Scientist: The target is a HEAT repeat domain-containing protein, or possibly one domain of it: MNKTDSMAFLRAQQPLPDDDQLSQDLIDAYDVARRLFVADPDRAALSLFLRSFGTGDGWGVYPLVEDVFHACDRSDTVAAIREALEDPTLPDGSRYWVTQLAAAFPDSTLREGLARSLRSAHPDVREAAEMALEMLDRHATR

The starting binder is a nanobody: QVQLVETGGGLVQPGGSLRLSCTASGFTLSDYNVTWYRQAPGKQRELVAVIFASGDITNYTDSVRGRFTISRDNTKNMVYLQMNSLKPEDTAVYYCNVFYLSSWGQGTQVTVSS

Computed backbone of the complex, before any changes:
Amino acid sequence: MNKTDSMAFLRAQQPLPDDDQLSQDLIDAYDVARRLFVADPDRAALSLFLRSFGTGDGWGVYPLVEDVFHACDRSDTVAAIREALEDPTLPDGSRYWVTQLAAAFPDSTLREGLARSLRSAHPDVREAAEMALEMLDRHATR
Amino acid sequence: QVQLVETGGGLVQPGGSLRLSCTASGFTLSDYNVTWYRQAPGKQRELVAVIFASGDITNYTDSVRGRFTISRDNTKNMVYLQMNSLKPEDTAVYYCNVFYLSSWGQGTQVTVSS
């Protein structure tokens, strides 16, 4: 799957089905797209990845998506995470994973988006937001 | 404090075996899917094996199917990766992870070399 096809695939998966509705073919195709953008970074894919997470861990694939963000400039990553966290239409499964990613890229501009995650109806999202704010507070005092 | 620690890596000859351990503290590991990953030098991190929270359901990447076995021991709050018939291409740092962790551990190095 080339970059054009991978972008089209990601646009069709906003988000992916929840874990109990996934298929092996679907999650394999998603992981192919992820591997492509780790090897050939493109900031245009960041927004798509941030809205791609269904509920669950993608059968173990979603934690690997962090590597896409490490492959891009930190400023592009932080800007994309901020935009996603502040987006009121962000899917529930995606909010969890974007909040987790915020902990890996601490930046003061993420505070407003993390505050939204703190007010989530989902305990897991709130816990992730608390951890991300703790990591950000540690980073800020360095 | 929530923590996963990987242990059991080492140097082994081709065809040898190793057993990796993923030890949880501060939470109950059996509540989560647990996944082993690996990253070889100059390569991307990749999924190796997953064991689902709902029981003994497991899945493997094709390159290790039939050689590696993921298992859990809920009484010890641990997950294992039994690696048999090791090949030089299995050389990597191995990581375990779960749904709730916000960062990767240090991993455990596996080196398959004559």

Numbering each chain sequentially, where do they meet?

Colleague: The binder's Thr35, Tyr37 and Leu47 gather around Gly60 in a target loop, while its framework also reaches helical residues Arg35, Val38, Pro63 and Leu64. Binder loop CDR2 meets the target's Gln24 and Trp59, and CDR3 its Tyr96, Trp97 and Gln100. All structures and outcomes here are model predictions, plausible but unverified.

Scientist: Binder Thr35 in CDR1 rests on Gly60, and Phe52 in CDR2 on Trp59. Do T35E and F52M together make binding less effective?

Colleague: Yes, far less, by prediction. No reliable pose emerges. Burying a charge against the target loop may be costly, but neither swap is isolated.

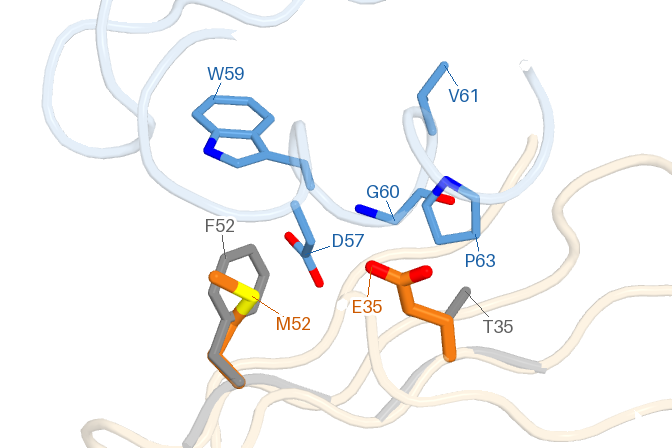
T35E and F52M overlaid on the earlier pose near target Trp59 and Gly60, with old side chains gray, new ones orange and target residues blue. These views use one predicted model apiece and draw its polar contacts as dashes; only those that persist from model to model count as bonds in the text.

Scientist: If F52W alone replaced that ring against Trp59, would binding suffer?

Colleague: No, it's predicted to hold steady. Trp52 also leans on Trp59, so the larger ring seems to add little. The parent sequence, our best so far, stays.

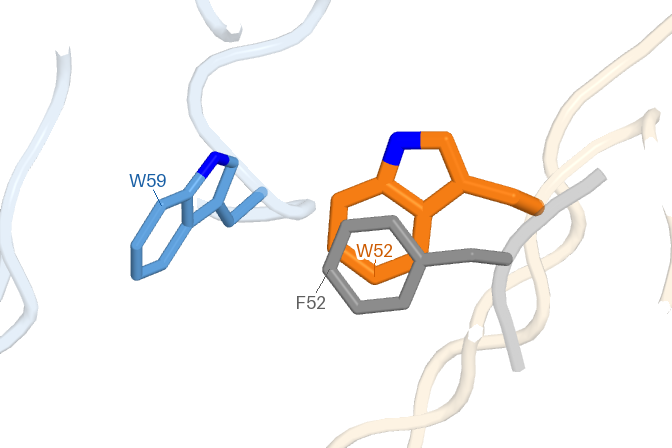
F52W beside target Trp59.

Scientist: Binder Phe99 in CDR3 contacts Gly56, Asp57, Tyr96 and Trp97. With F99K, plus F52S beside Trp59, is the complex more or less stable?

Colleague: Much less stable in the model, with no dependable pose. Removing two aromatic contacts at once may leave too little to anchor this binder.

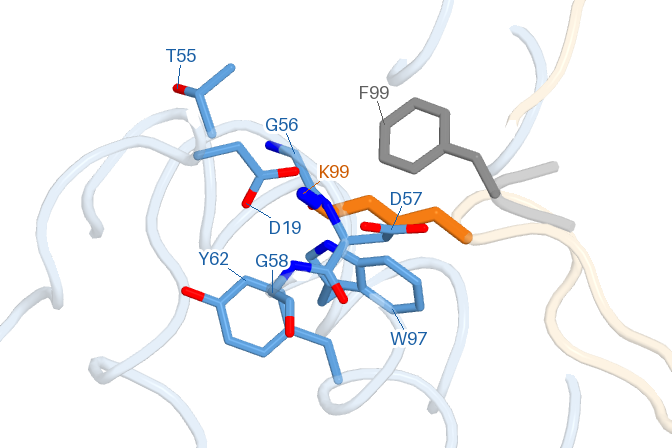
F99K overlaid on the earlier pose near target Gly56, Asp57 and Trp97.

Scientist: Binder Asn59 in CDR2 hydrogen-bonds to Gln24. Should I worry about N59Y?

Colleague: Yes, binding is predicted to worsen. Tyr59 lies against Gln24 and hydrogen-bonds to the target's Asp28 instead, apparently a poor trade.

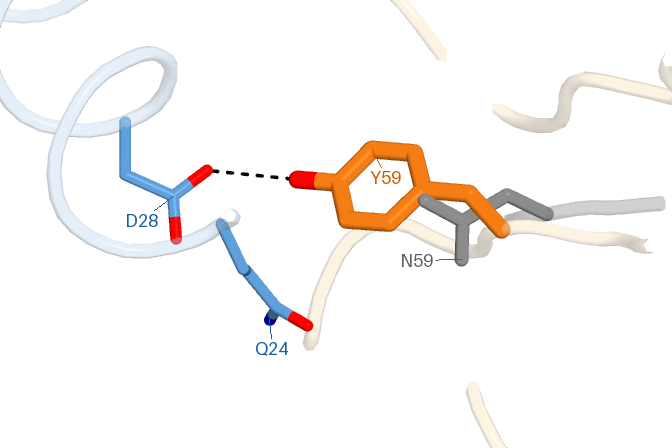
N59Y with target Gln24 and Asp28.

Scientist: Binder Ile57 in CDR2 has no consistent target contact. Is binding preserved with I57R?

Colleague: Preserved and greatly improved, the model predicts, so this becomes the parent sequence. Arg57 only grazes Trp59, which hardly explains the gain. Its positive charge may suit this acidic target.

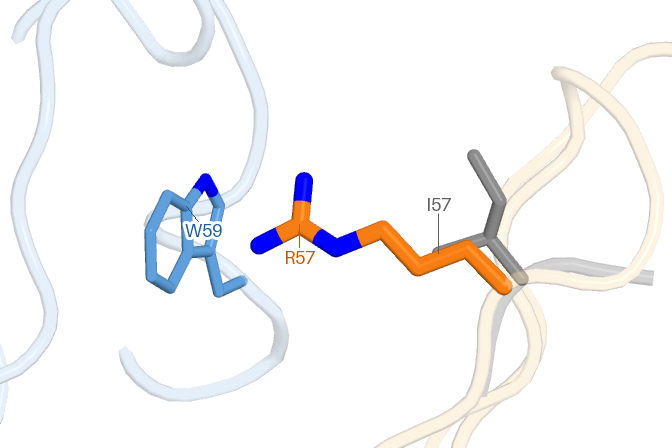
I57R near target Trp59.

Scientist: Back to Phe52, on Trp59. Does F52D make the new parent sequence less effective?

Colleague: No, about equally effective in the prediction, and it isn't kept. Asp52 still contacts Trp59, suggesting a ring is dispensable, although binder Asn33 in CDR1 loses a hydrogen bond to the target's Asp57.

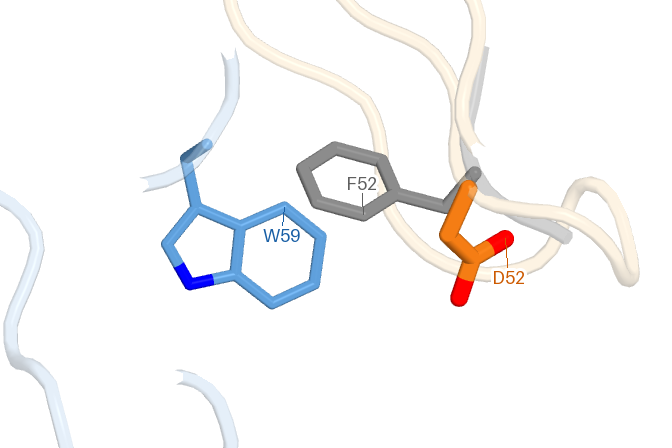
F52D beside target Trp59.

Scientist: If F52Y added a hydroxyl to the ring touching Trp59, would binding suffer?

Colleague: Yes, predicted binding suffers badly. Tyr52 keeps the Trp59 contact, and Asn33 again loses its bond. Since aspartate tolerates that same loss, the contacts don't explain the drop.

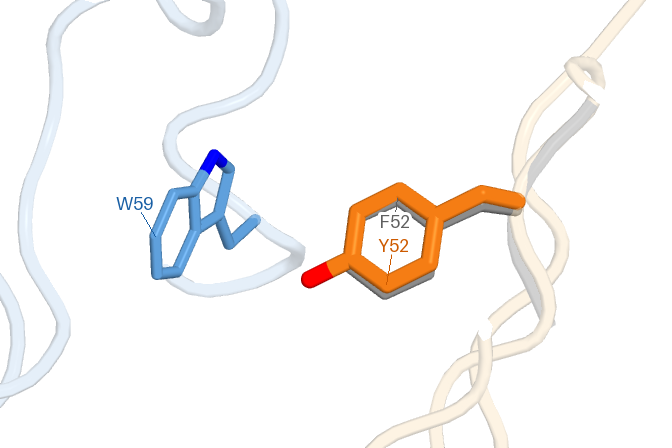
F52Y beside target Trp59.

Scientist: And with F52S alone at that Trp59 contact, more or less stable?

Colleague: More stable, as modelled, and it's carried forward. Ser52 still touches Trp59. A small neutral residue may let the loops settle better, though size alone can't account for the whole series.

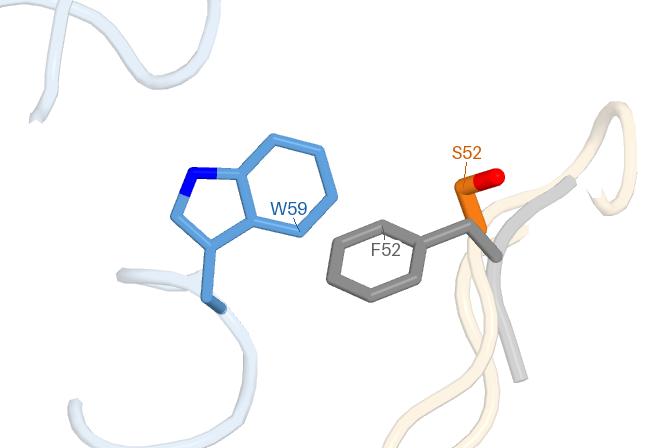
F52S beside target Trp59.

Scientist: Binder Phe99 now contacts Asp57, Tyr96 and Trp97, with backbone bonds to Tyr96 and Gln100. Its neighbour Tyr100 skims Tyr96, Gln100 and Glu127. Should I worry about F99K with Y100R?

Colleague: No, they're expected to enhance binding, and both join the parent sequence. Lys99 retains the Tyr96 and Trp97 contacts and forms a salt bridge with the target's Asp124. Arg100 forms another with Glu127, and Asn33 settles against Asp57. Complementary charge probably helps, though the swaps share the credit. Ser52 and Lys99 fare badly together without Arg57 and Arg100, so context evidently matters.

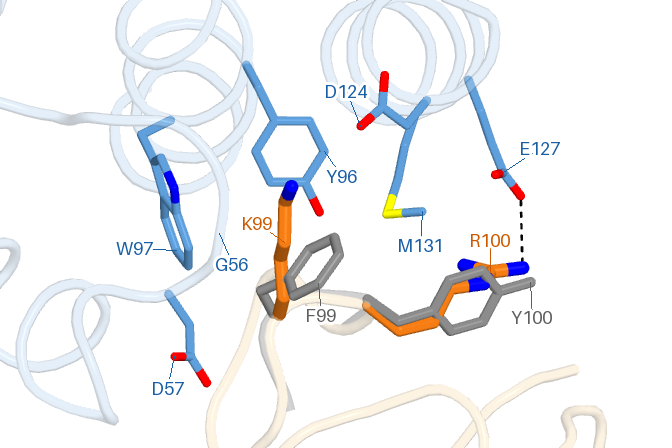
F99K and Y100R with target Tyr96, Trp97, Asp124 and Glu127.

Scientist: Binder Ser102 in CDR3 brushes the target's Gln100 and Met131. Is binding preserved with S102Y?

Colleague: Yes, predicted binding is essentially preserved. Tyr102 lies against Gln100, Ala128 and Met131, and binder Leu101 gains a backbone bond to Gln100. More contact brings no clear benefit, so Ser102 stays.

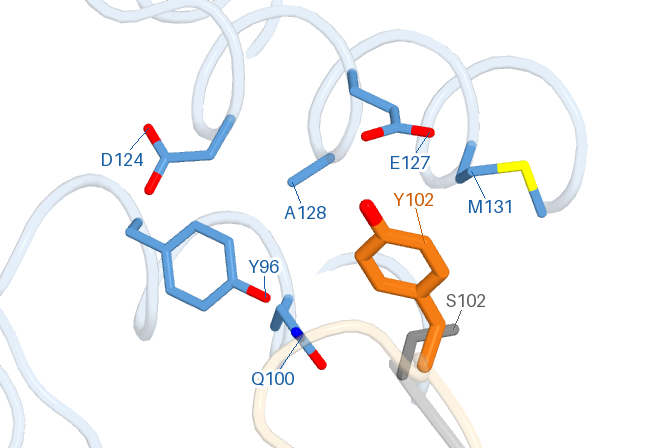
S102Y with target Gln100, Ala128 and Met131.

Scientist: Lys99 engages Tyr96, Trp97 and Asp124, while Ser102 lightly touches Gln100 and Met131. Do K99P and S102F make the binder less effective?

Colleague: Yes, less effective by prediction. Pro99 contacts only Asp57, and Phe102 meets Gln100. Arg100 switches from Glu127 to Asp124, and Asn33 no longer rests against Asp57. Proline lacks both the charge and a backbone NH, making it the likelier cause, though it isn't isolated.

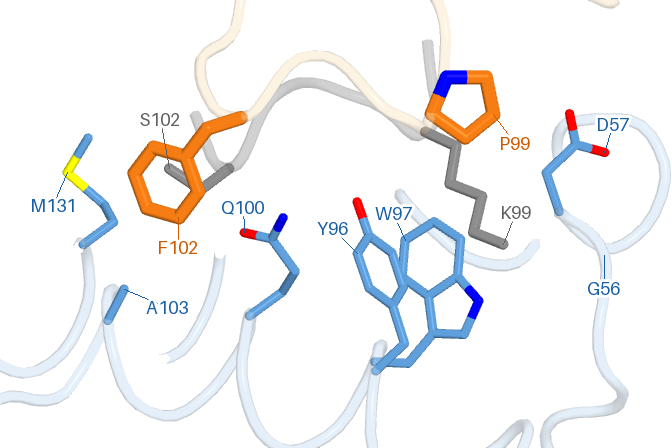
K99P and S102F near target Asp57, Tyr96, Trp97 and Gln100.

Scientist: Ser52 sits against Trp59. Would binding suffer with S52G?

Colleague: No, it's expected to hold steady. Gly52 scarcely reaches Trp59, but Arg57 gains a hydrogen bond to the target's Leu22 backbone, perhaps compensating. Serine stays.

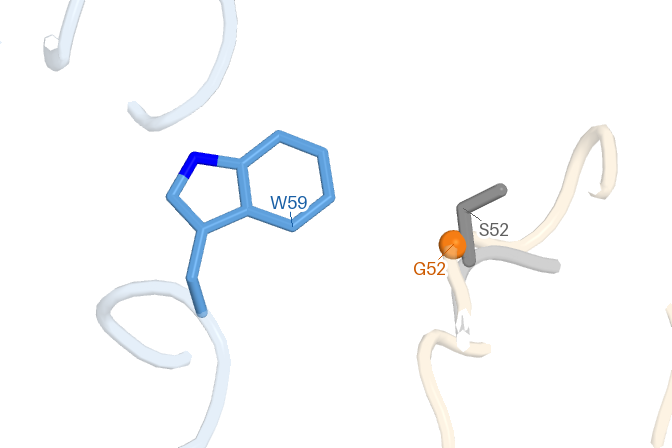
S52G near target Trp59.

Scientist: Binder Asn59 touches and hydrogen-bonds to Gln24, and Arg100 pairs with Glu127. With N59D and R100K, more or less stable?

Colleague: Far less stable, computationally. The hydrogen bond and salt bridge survive, but residue 59 no longer nestles against Gln24, and Asn33 loses its hold on Asp57 and Trp59. Added negative charge may be unwelcome, but either swap could be responsible.

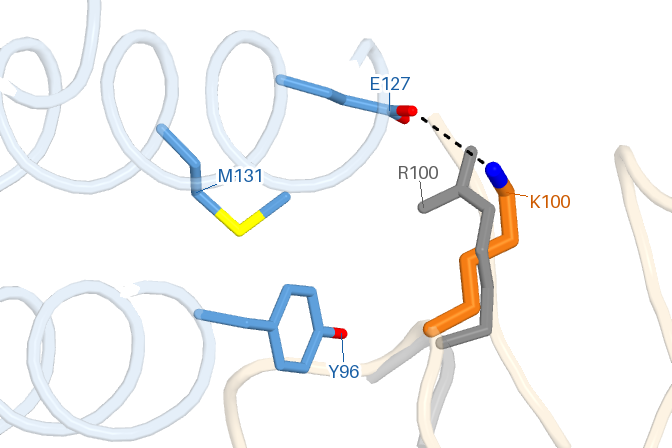
R100K with target Tyr96, Glu127 and Met131.

Scientist: Arg57 now hydrogen-bonds to Gln24 and lies on Trp59, while Arg100 pairs with Glu127. Should I worry about R57L with R100Y?

Colleague: Yes, binding is predicted to worsen sharply, with no convincing pose. Both positive charges go, leaving Ser52 and Lys99 in much the same setting as in round three.

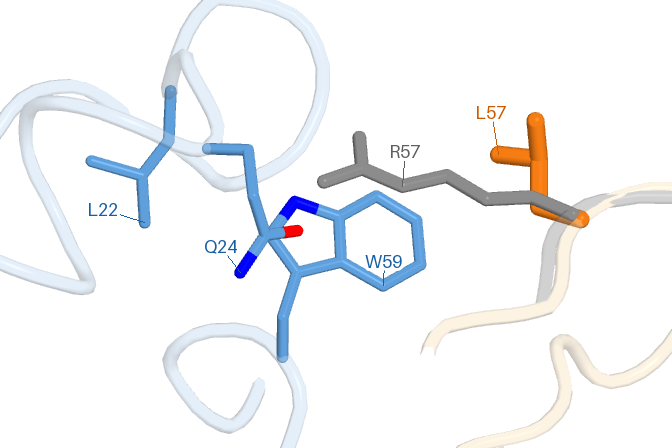
R57L overlaid on the earlier pose near target Leu22, Gln24 and Trp59.

Scientist: Binder Leu101 in CDR3 just grazes Gln100. Is binding preserved with L101Q?

Colleague: Yes, essentially preserved in the model. Gln101 makes no lasting contact, suggesting this side chain contributes little. The parent sequence stays.

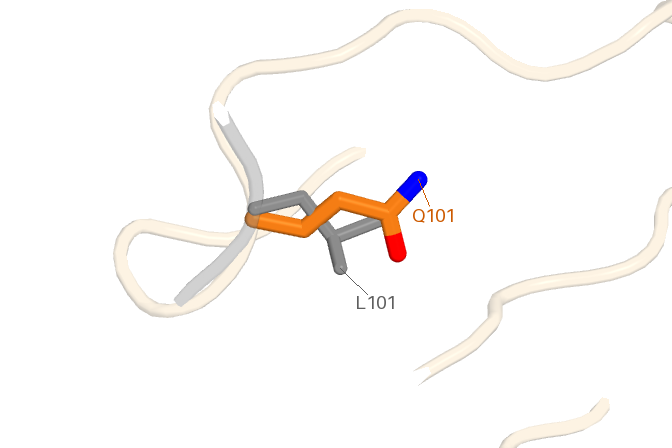
L101Q, with no target residue close enough to draw.

Scientist: Which design comes out best?

Colleague: The one carrying I57R, F52S, F99K and Y100R, with a confidently modelled interface and predicted binding far better than the start: QVQLVETGGGLVQPGGSLRLSCTASGFTLSDYNVTWYRQAPGKQRELVAVISASGDRTNYTDSVRGRFTISRDNTKNMVYLQMNSLKPEDTAVYYCNVKRLSSWGQGTQVTVSS

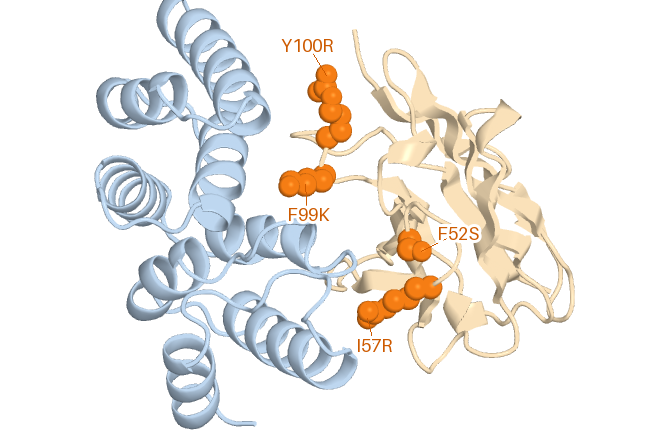
The final complex, target pale blue and binder pale orange, with changed side chains as orange spheres.

Scientist: So what does this target want?

Colleague: The predictions favor arginine at binder position 57, by the target's Gln24 and Trp59, and the positive pair Lys99 and Arg100, facing Asp124 and Glu127. With Arg57 present, they favor a small neutral residue at 52. They support keeping Asn59 against Gln24, while positions 101 and 102 seem more forgiving.

Binder Asn33, Thr35, Tyr37 and Leu47 hold the target loop from Asp57 to Gly60, and Gln44, Arg45 and Trp104 meet its helices, though none of these is varied alone.

The predictions argue against tyrosine at 52 or 59, and against removing both arginines. Glu35, Asp59 and Pro99 on the binder are also suspect, but each appears only alongside another swap.